Mutating a nanobody against a Mesorhizobium DUF982 protein

The surface our nanobody covers is mostly helical, with a short stretch of loop, and it mixes nonpolar and charged side chains. It belongs to a DUF982 domain-containing protein from an unclassified Mesorhizobium. All structures and outcomes here are computed predictions, untested by experiment.

The target sequence: MALHWFNPPVPVRTERPGIIRNVNNAEKAGEELMKWTKRGPCWDLAVRVCMAVIFDEMGAEEARKAFLAAAKEEGTLLPPNGK

The starting nanobody: QVQLQESGGGLVQPGGSLRLSCAASGFTSDISRMSWVRQAPGEGREWVSSIWTDDGTIYYADSVKGRFTIARDNVKNTLYLLMDSLKSDDTAVYYCARFSLRPFSPSWGQGTQVTVSS

Structure prediction before any mutation:
Amino acid sequence: MALHWFNPPVPVRTERPGIIRNVNNAEKAGEELMKWTKRGPCWDLAVRVCMAVIFDEMGAEEARKAFLAAAKEEGTLLPPNGK
Amino acid sequence: QVQLQESGGGLVQPGGSLRLSCAASGFTSDISRMSWVRQAPGEGREWVSSIWTDDGTIYYADSVKGRFTIARDNVKNTLYLLMDSLKSDDTAVYYCARFSLRPFSPSWGQGTQVTVSS
């Protein structure tokens, strides 16, 4: 089971107020994307990049960057030090 | 639910050609990506080629570029891999995979053996 790790993780809000999810791999990023509603251009790219990364077609950093932009678009991104 | 069934594998001489097919059944209206992935004995899986089902964009691994062609027949819902100039290094089980949005994970076929020998 080879996961495609993000370093650093991307912190996002969850459905539950005050609960943060630190998204630390492309597989979890894809699962998170499926919960979101705006589904604009950054979301679309992040979905595609995560799929490619999971097949080792691209590096995990590409998925991390795309996911971060999609989280900003959705309005769910938290500062990196929200720990 | 998506089911994938590969066919067209076999034994072929170096320099030969094969066409693999992957019949897909089941419905999805999502963005999806169909891929060929291969696994040689004792090795991990190696991505070969992918096609995006919405805009038809195609990608190849460097190891097969110029020799393999991925194609999709939207009417038959069938994915193909046309393999030319086959080499012994191409010997592997070839899997068809489809990555859809829900669940966010690939579905795999059972695989078809390609053996390039002699």

Numbering runs sequentially along each chain, without an antibody scheme. At the start, the binder's CDR3 loop lays Phe99 and Phe104 against target Met51 and its neighbours, while binder Arg33 and Asp54 form salt bridges with target Glu57 and Arg48, respectively. Each mutant is made from, and compared with, the best design so far, which we call the template.

1. Would you expect the I31T, Y59D, A97Y mutant to bind less well than the template? Yes, far weaker binding is predicted. Binder Ala97 originally rests against target Phe55, while binder Ile31 and Tyr59 only graze the target. A tyrosine may be too bulky at 97, but the mutant has no reliable pose, and we cannot separate the three mutations.

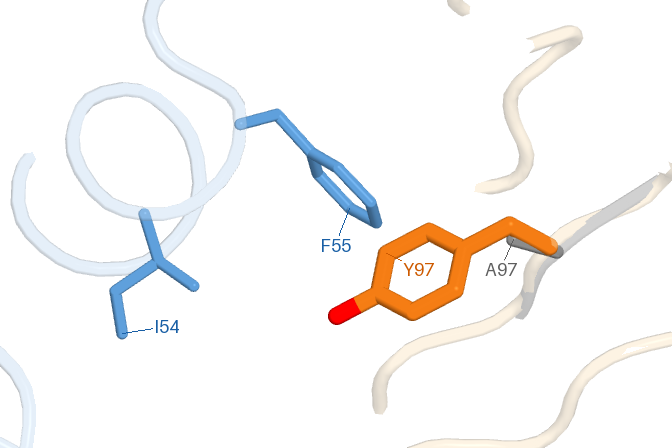
A97Y, laid onto the template's pose, is shown near target Ile54 and Phe55, with the old side chain gray, the new orange and target residues blue. Dashes in these pictures mark polar contacts in a single prediction; a bond that most other predictions lack is treated as absent in the text.

2. Does F104Y make a better binder? No, a far worse one is predicted. Binder Phe104 nestles among target Gly30, Met34, Cys50, Met51 and Ile54. Tyrosine adds only a hydroxyl, which may be costly to bury there, though no dependable pose emerges to check this.

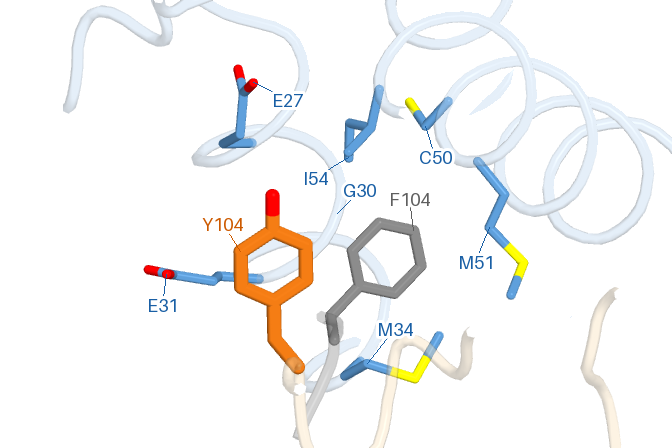
F104Y is shown with target Gly30, Met34, Cys50, Met51 and Ile54.

3. Should F99W and F104T go forward together? No, they severely undermine predicted binding. In the template, both phenylalanines touch target Met51 and Ile54. The mutant cannot be placed with confidence, so we can only suspect crowding at binder position 99, lost packing at 104, or both.

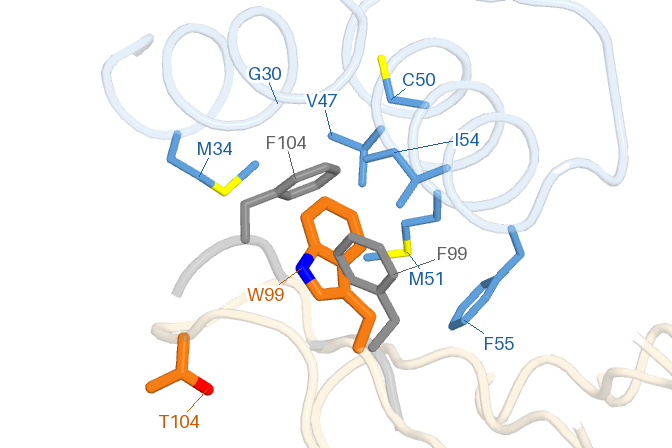
F99W and F104T, laid onto the template's pose, are shown near target Met34, Met51, Ile54 and Phe55.

4. Does R33L match, exceed or fall short of the template's binding? It exceeds it in the prediction and becomes the template. In CDR1, Leu33 gives up arginine's salt bridge to target Glu57, keeps target Met51 and Ala52, and adds Phe55. Nonpolar packing seems worth more here than the charge pair. Elsewhere, binder Ser50 gains a hydrogen bond to target Glu57, and binder Trp47 and Leu101 reach target Asp56 and Met51, respectively.

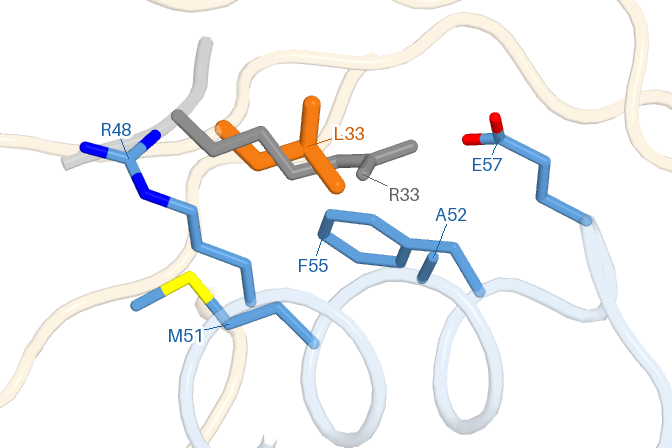
R33L is shown with target Met51, Ala52, Phe55 and Glu57.

5. Does the W52F, F99V, S105I mutant gain or lose affinity? It gains predicted affinity, and all three mutations carry forward. Binder Phe52 keeps target Arg48 but loses Met51, binder Val99 keeps target Met51 and Phe55 but loses Ile54, and binder Ile105 finds no lasting partner. Perhaps the smaller side chains let their neighbours settle: binder Asp55 gains a salt bridge to target Arg48, while binder Ile31 and Tyr59 close on target Met51 and Glu57. No single mutation can take the credit.

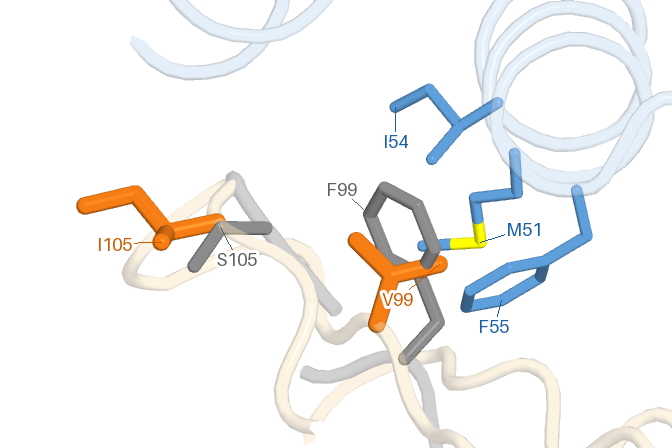
F99V and S105I are shown with target Met51, Ile54 and Phe55.

6. Is it true that P103S with F104W leaves binding unaffected? No, predicted binding rises, and this mutant becomes the template. Binder Trp104 keeps the old ring's contacts with target Gly30, Cys50, Met51 and Ile54, adds Glu31 and Val47, and hydrogen bonds to the Gly30 backbone. Its broad ring and NH donor plausibly explain the gain. Binder position 103 makes no steady contact either way, but losing proline could also help by relaxing the loop.

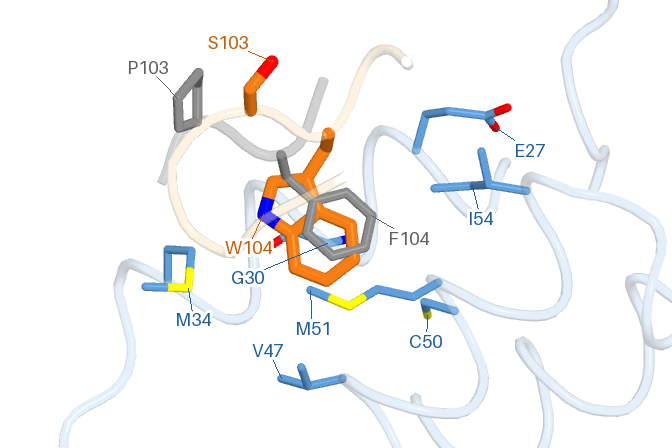
P103S and F104W are shown with target Gly30, Val47, Cys50, Met51 and Ile54.

7. Would you expect S32H with Y59N to weaken binding? No, comparable binding is predicted, and the template stays. Binder position 32 only brushes target Met51, before and after. Binder Asn59 replaces tyrosine's packing against target Glu57 with a hydrogen bond, which may be an even trade.

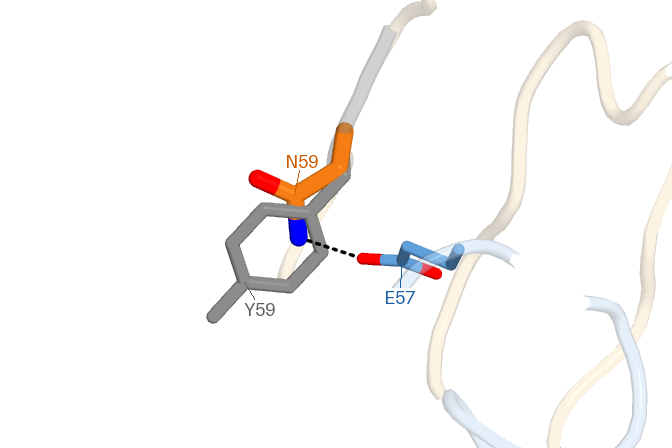
Y59N is shown beside target Glu57.

8. Does V99I improve the binder? No, it is predicted to be about the same, so we keep valine. Isoleucine's extra carbon reaches target Ile54 alongside Met51 and Phe55. However, binder Phe52 loses target Met51 and binder Ile105 loses the contact it now has with target Glu27, perhaps cancelling the gain.

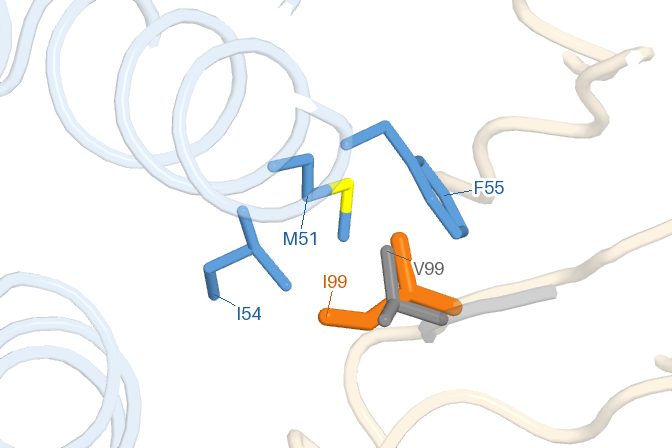
V99I is shown with target Met51, Ile54 and Phe55.

9. Should S35Q and Y59T go into affinity maturation? No, they weaken predicted binding. Binder Gln35 stays against target Phe55 and adds a hydrogen bond to Glu57, but binder Thr59 hardly reaches that glutamate, and binder Trp47 loses target Phe55. The new polar contact apparently fails to repay the lost packing.

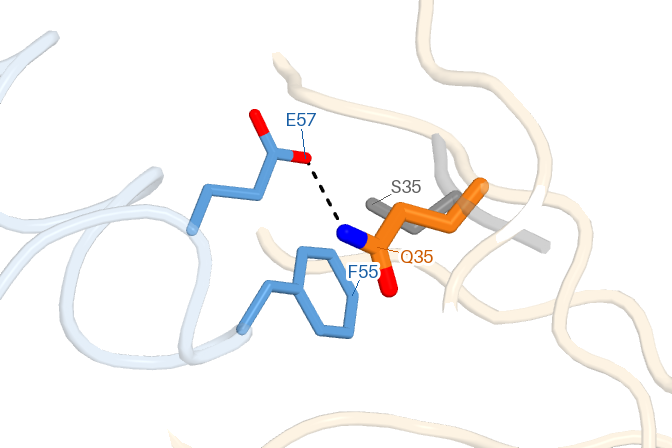
S35Q is shown with target Phe55 and Glu57.

10. Does W104S retain, exceed or fall short of the template's binding? It is predicted to fall far short. Serine merely skims target Glu27, Glu31 and Ile54, losing tryptophan's extensive packing and its backbone hydrogen bond. Binder Ile31 also loses target Val47 and Met51, suggesting that the large ring steadies the interface beyond its own site.

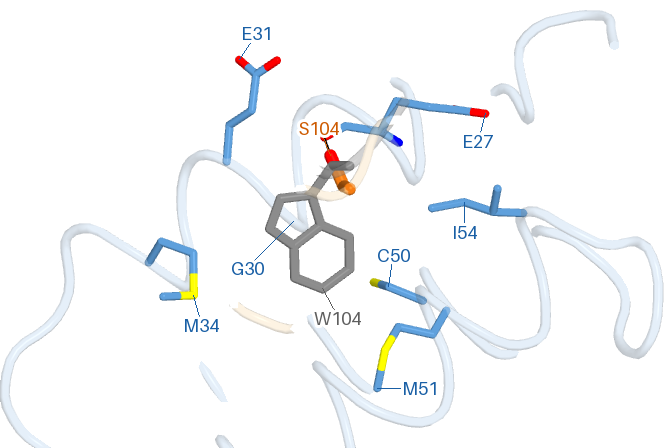
W104S is shown with target Glu27, Gly30, Glu31, Met51 and Ile54.

11. Do L33S and W104F together gain or lose affinity? They lose a great deal of predicted affinity. Binder Ser33 keeps target Met51 but drops Ala52 and Phe55. Binder Phe104 picks up target Met34 but gives up Glu31, Val47 and the hydrogen bond to Gly30. Both smaller side chains probably contribute.

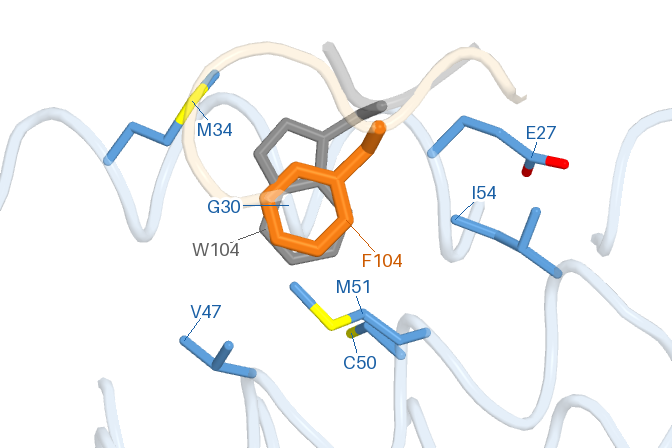
W104F is shown with target Gly30, Met34, Val47, Met51 and Ile54.

12. Is it true that S35G, Y59R and V99K leave binding unchanged? No, computed binding drops sharply, despite a new salt bridge from binder Arg59 to target Glu57. Binder Lys99 lies against target Met51, Ile54 and Phe55, probably a poor home for a charge. Binder Gly35 and Trp108 also lose their hold on target Phe55.

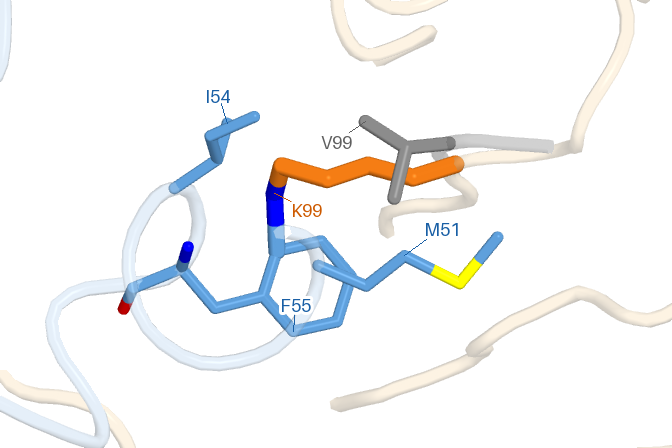
V99K is shown with target Met51, Ile54 and Phe55.

13. Would you anticipate weaker binding from P106L? Yes, much weaker binding is predicted. Leucine touches target Ile54 and Phe55 just as proline does, so these contacts do not explain it. Proline's rigid ring may shape CDR3, which would fit neighbouring binder Ile105 losing target Glu27.

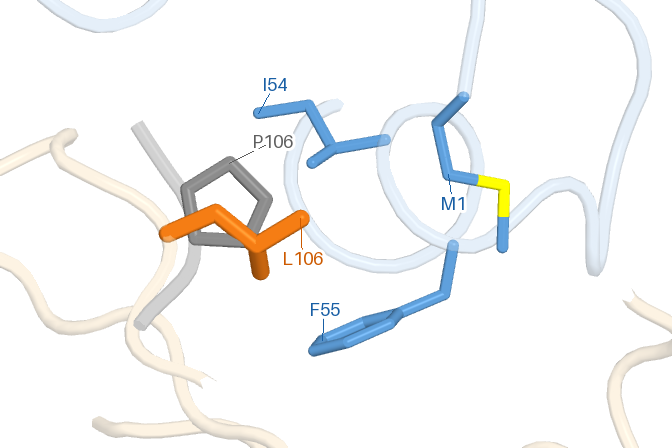
P106L is shown with target Met1, Ile54 and Phe55.

14. Do I31Y, I58T and S100A make a better binder? No, the prediction is far worse. Binder Ile31 lies against target Val47, Arg48 and Met51, whereas tyrosine offers only a hydrogen bond to that arginine. Binder positions 58 and 100 have little or no target contact, so the lost packing is the likeliest cause, though it is not isolated.

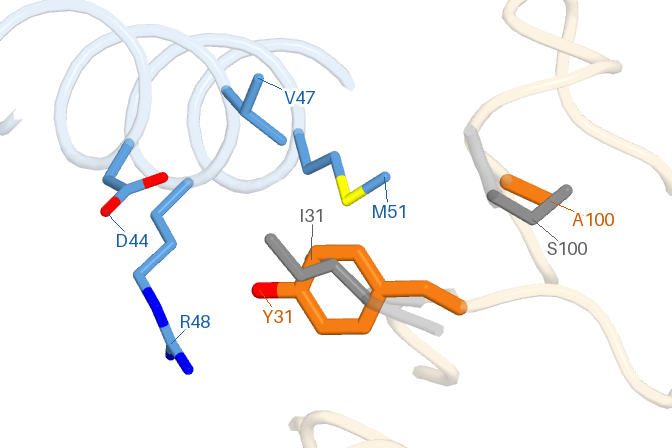
I31Y and S100A are shown with target Asp44, Val47, Arg48 and Met51.

15. Should we carry S35E and R98T forward? No, they badly undermine modelled binding, and the nanobody adopts a different pose. Binder position 35 leaves target Phe55 for a salt bridge with Arg64 and contact with Lys65, which binder Thr98 also grazes. These contacts seem a poor substitute for the original fit.

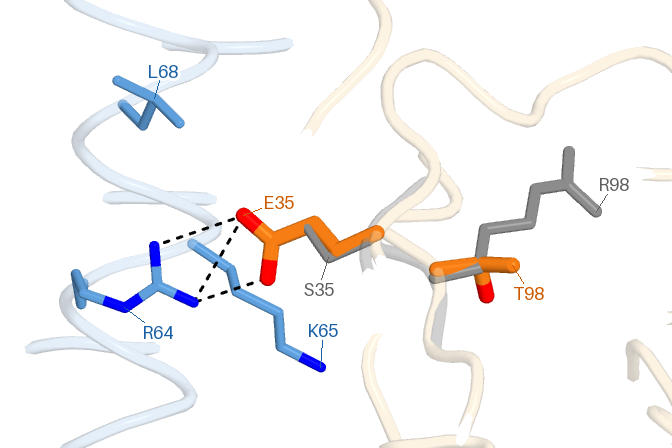
S35E and R98T are shown near target Arg64, Lys65 and Leu68, with the old binder laid onto the new pose.

16. Does the S50K, F52M, S100T mutant match, beat or trail the template? It trails far behind in predicted binding. Binder Lys50 gains a salt bridge to target Glu57 and a hydrogen bond to the Phe55 backbone, while binder position 100 remains marginal. Yet binder Met52 and Ile31 lose target Arg48, and binder Trp108 loses target Phe55. Again, lost packing appears to outweigh polar gains.

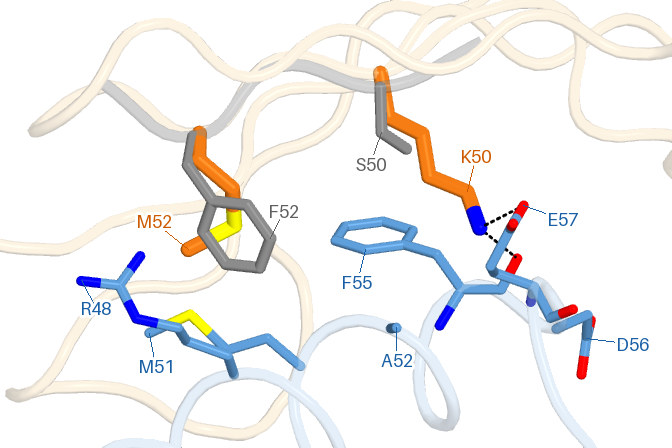
S50K and F52M are shown with target Arg48, Met51, Phe55 and Glu57.

17. Is affinity gained or lost with S35D, D54Y and Y59N? A large loss is predicted. Binder Asp35 brings a negative charge near target Glu57, and binder Tyr54 forfeits the salt bridge to target Arg48. Binder Ile31 loses its packing too. Y59N is tolerated in mutant 7, so the two charge changes are the stronger suspects.

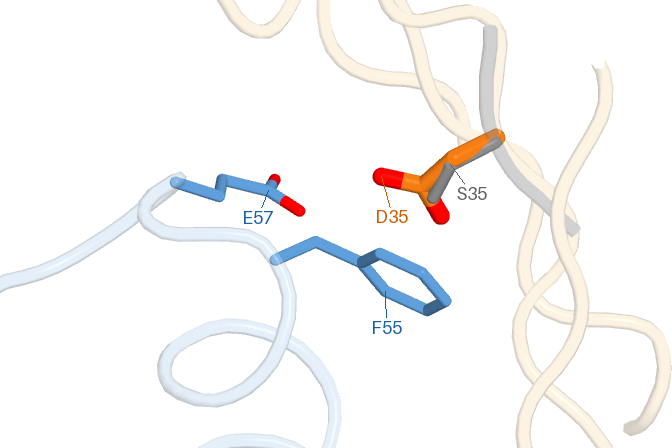
S35D is shown with target Phe55 and Glu57.

18. Is it true that F52L leaves binding unaffected? No, predicted binding falls steeply. Leucine scarcely reaches target Arg48 and Met51, both of which phenylalanine covers, and binder Ile31 loses target Val47 and Arg48. A flat aromatic face probably suits the arginine in a way that a branched chain cannot.

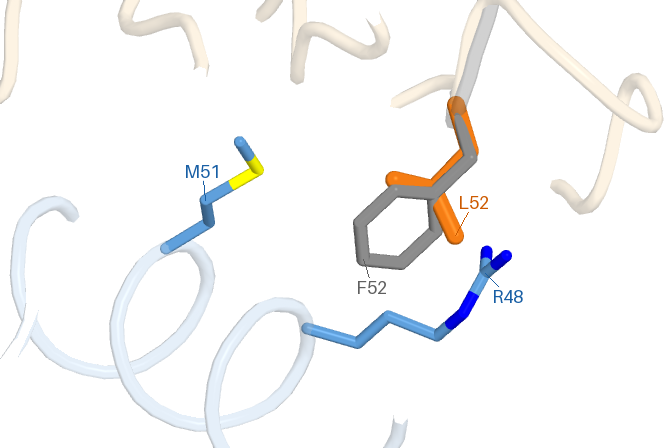
F52L is shown with target Arg48 and Met51.

19. Would you expect I31M with V99M to bind less well than the template? Yes, far weaker binding is predicted. Binder Met31 keeps target Met51 but loses Val47 and Arg48. Binder Met99 adds target Ile54, as isoleucine does harmlessly in mutant 8. That points toward position 31, although methionine's flexibility could be costly at either site.

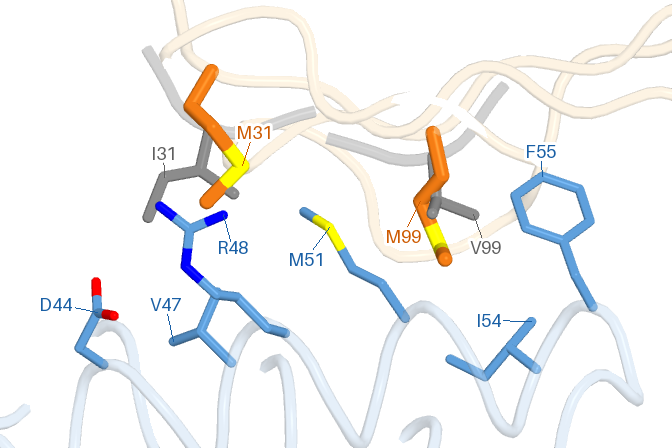
I31M and V99M are shown with target Val47, Arg48, Met51, Ile54 and Phe55.

The best design overall is mutant 6, which carries R33L, W52F, F99V, P103S, F104W and S105I. It is predicted to bind far better than the starting nanobody, with a confidently modelled interface.

Its sequence: QVQLQESGGGLVQPGGSLRLSCAASGFTSDISLMSWVRQAPGEGREWVSSIFTDDGTIYYADSVKGRFTIARDNVKNTLYLLMDSLKSDDTAVYYCARVSLRSWIPSWGQGTQVTVSS

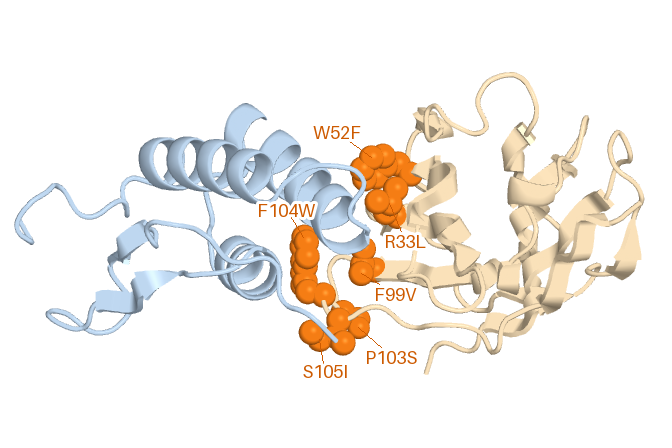
The final complex is shown with the target pale blue, the binder pale orange and the side chains that differ from the start as orange spheres.

So what does this target want from a binder? The predictions favor close nonpolar packing around target Met51, Ile54 and Phe55. In the binder's CDR3, that means tryptophan at 104, which also hydrogen bonds to target Gly30, valine or isoleucine at 99, and proline at 106. In CDR1, they favor branched nonpolar Ile31 and Leu33 with small, neutral Ser35. In CDR2, they favor an aromatic ring at 52, with Asp54 and Asp55 pairing with target Arg48.

They argue against small polar residues or tyrosine at binder position 104, leucine at 52 or 106 and, less certainly because those mutations come in groups, charges at 35 or 99. They also discourage trading away packing for an extra hydrogen bond or salt bridge.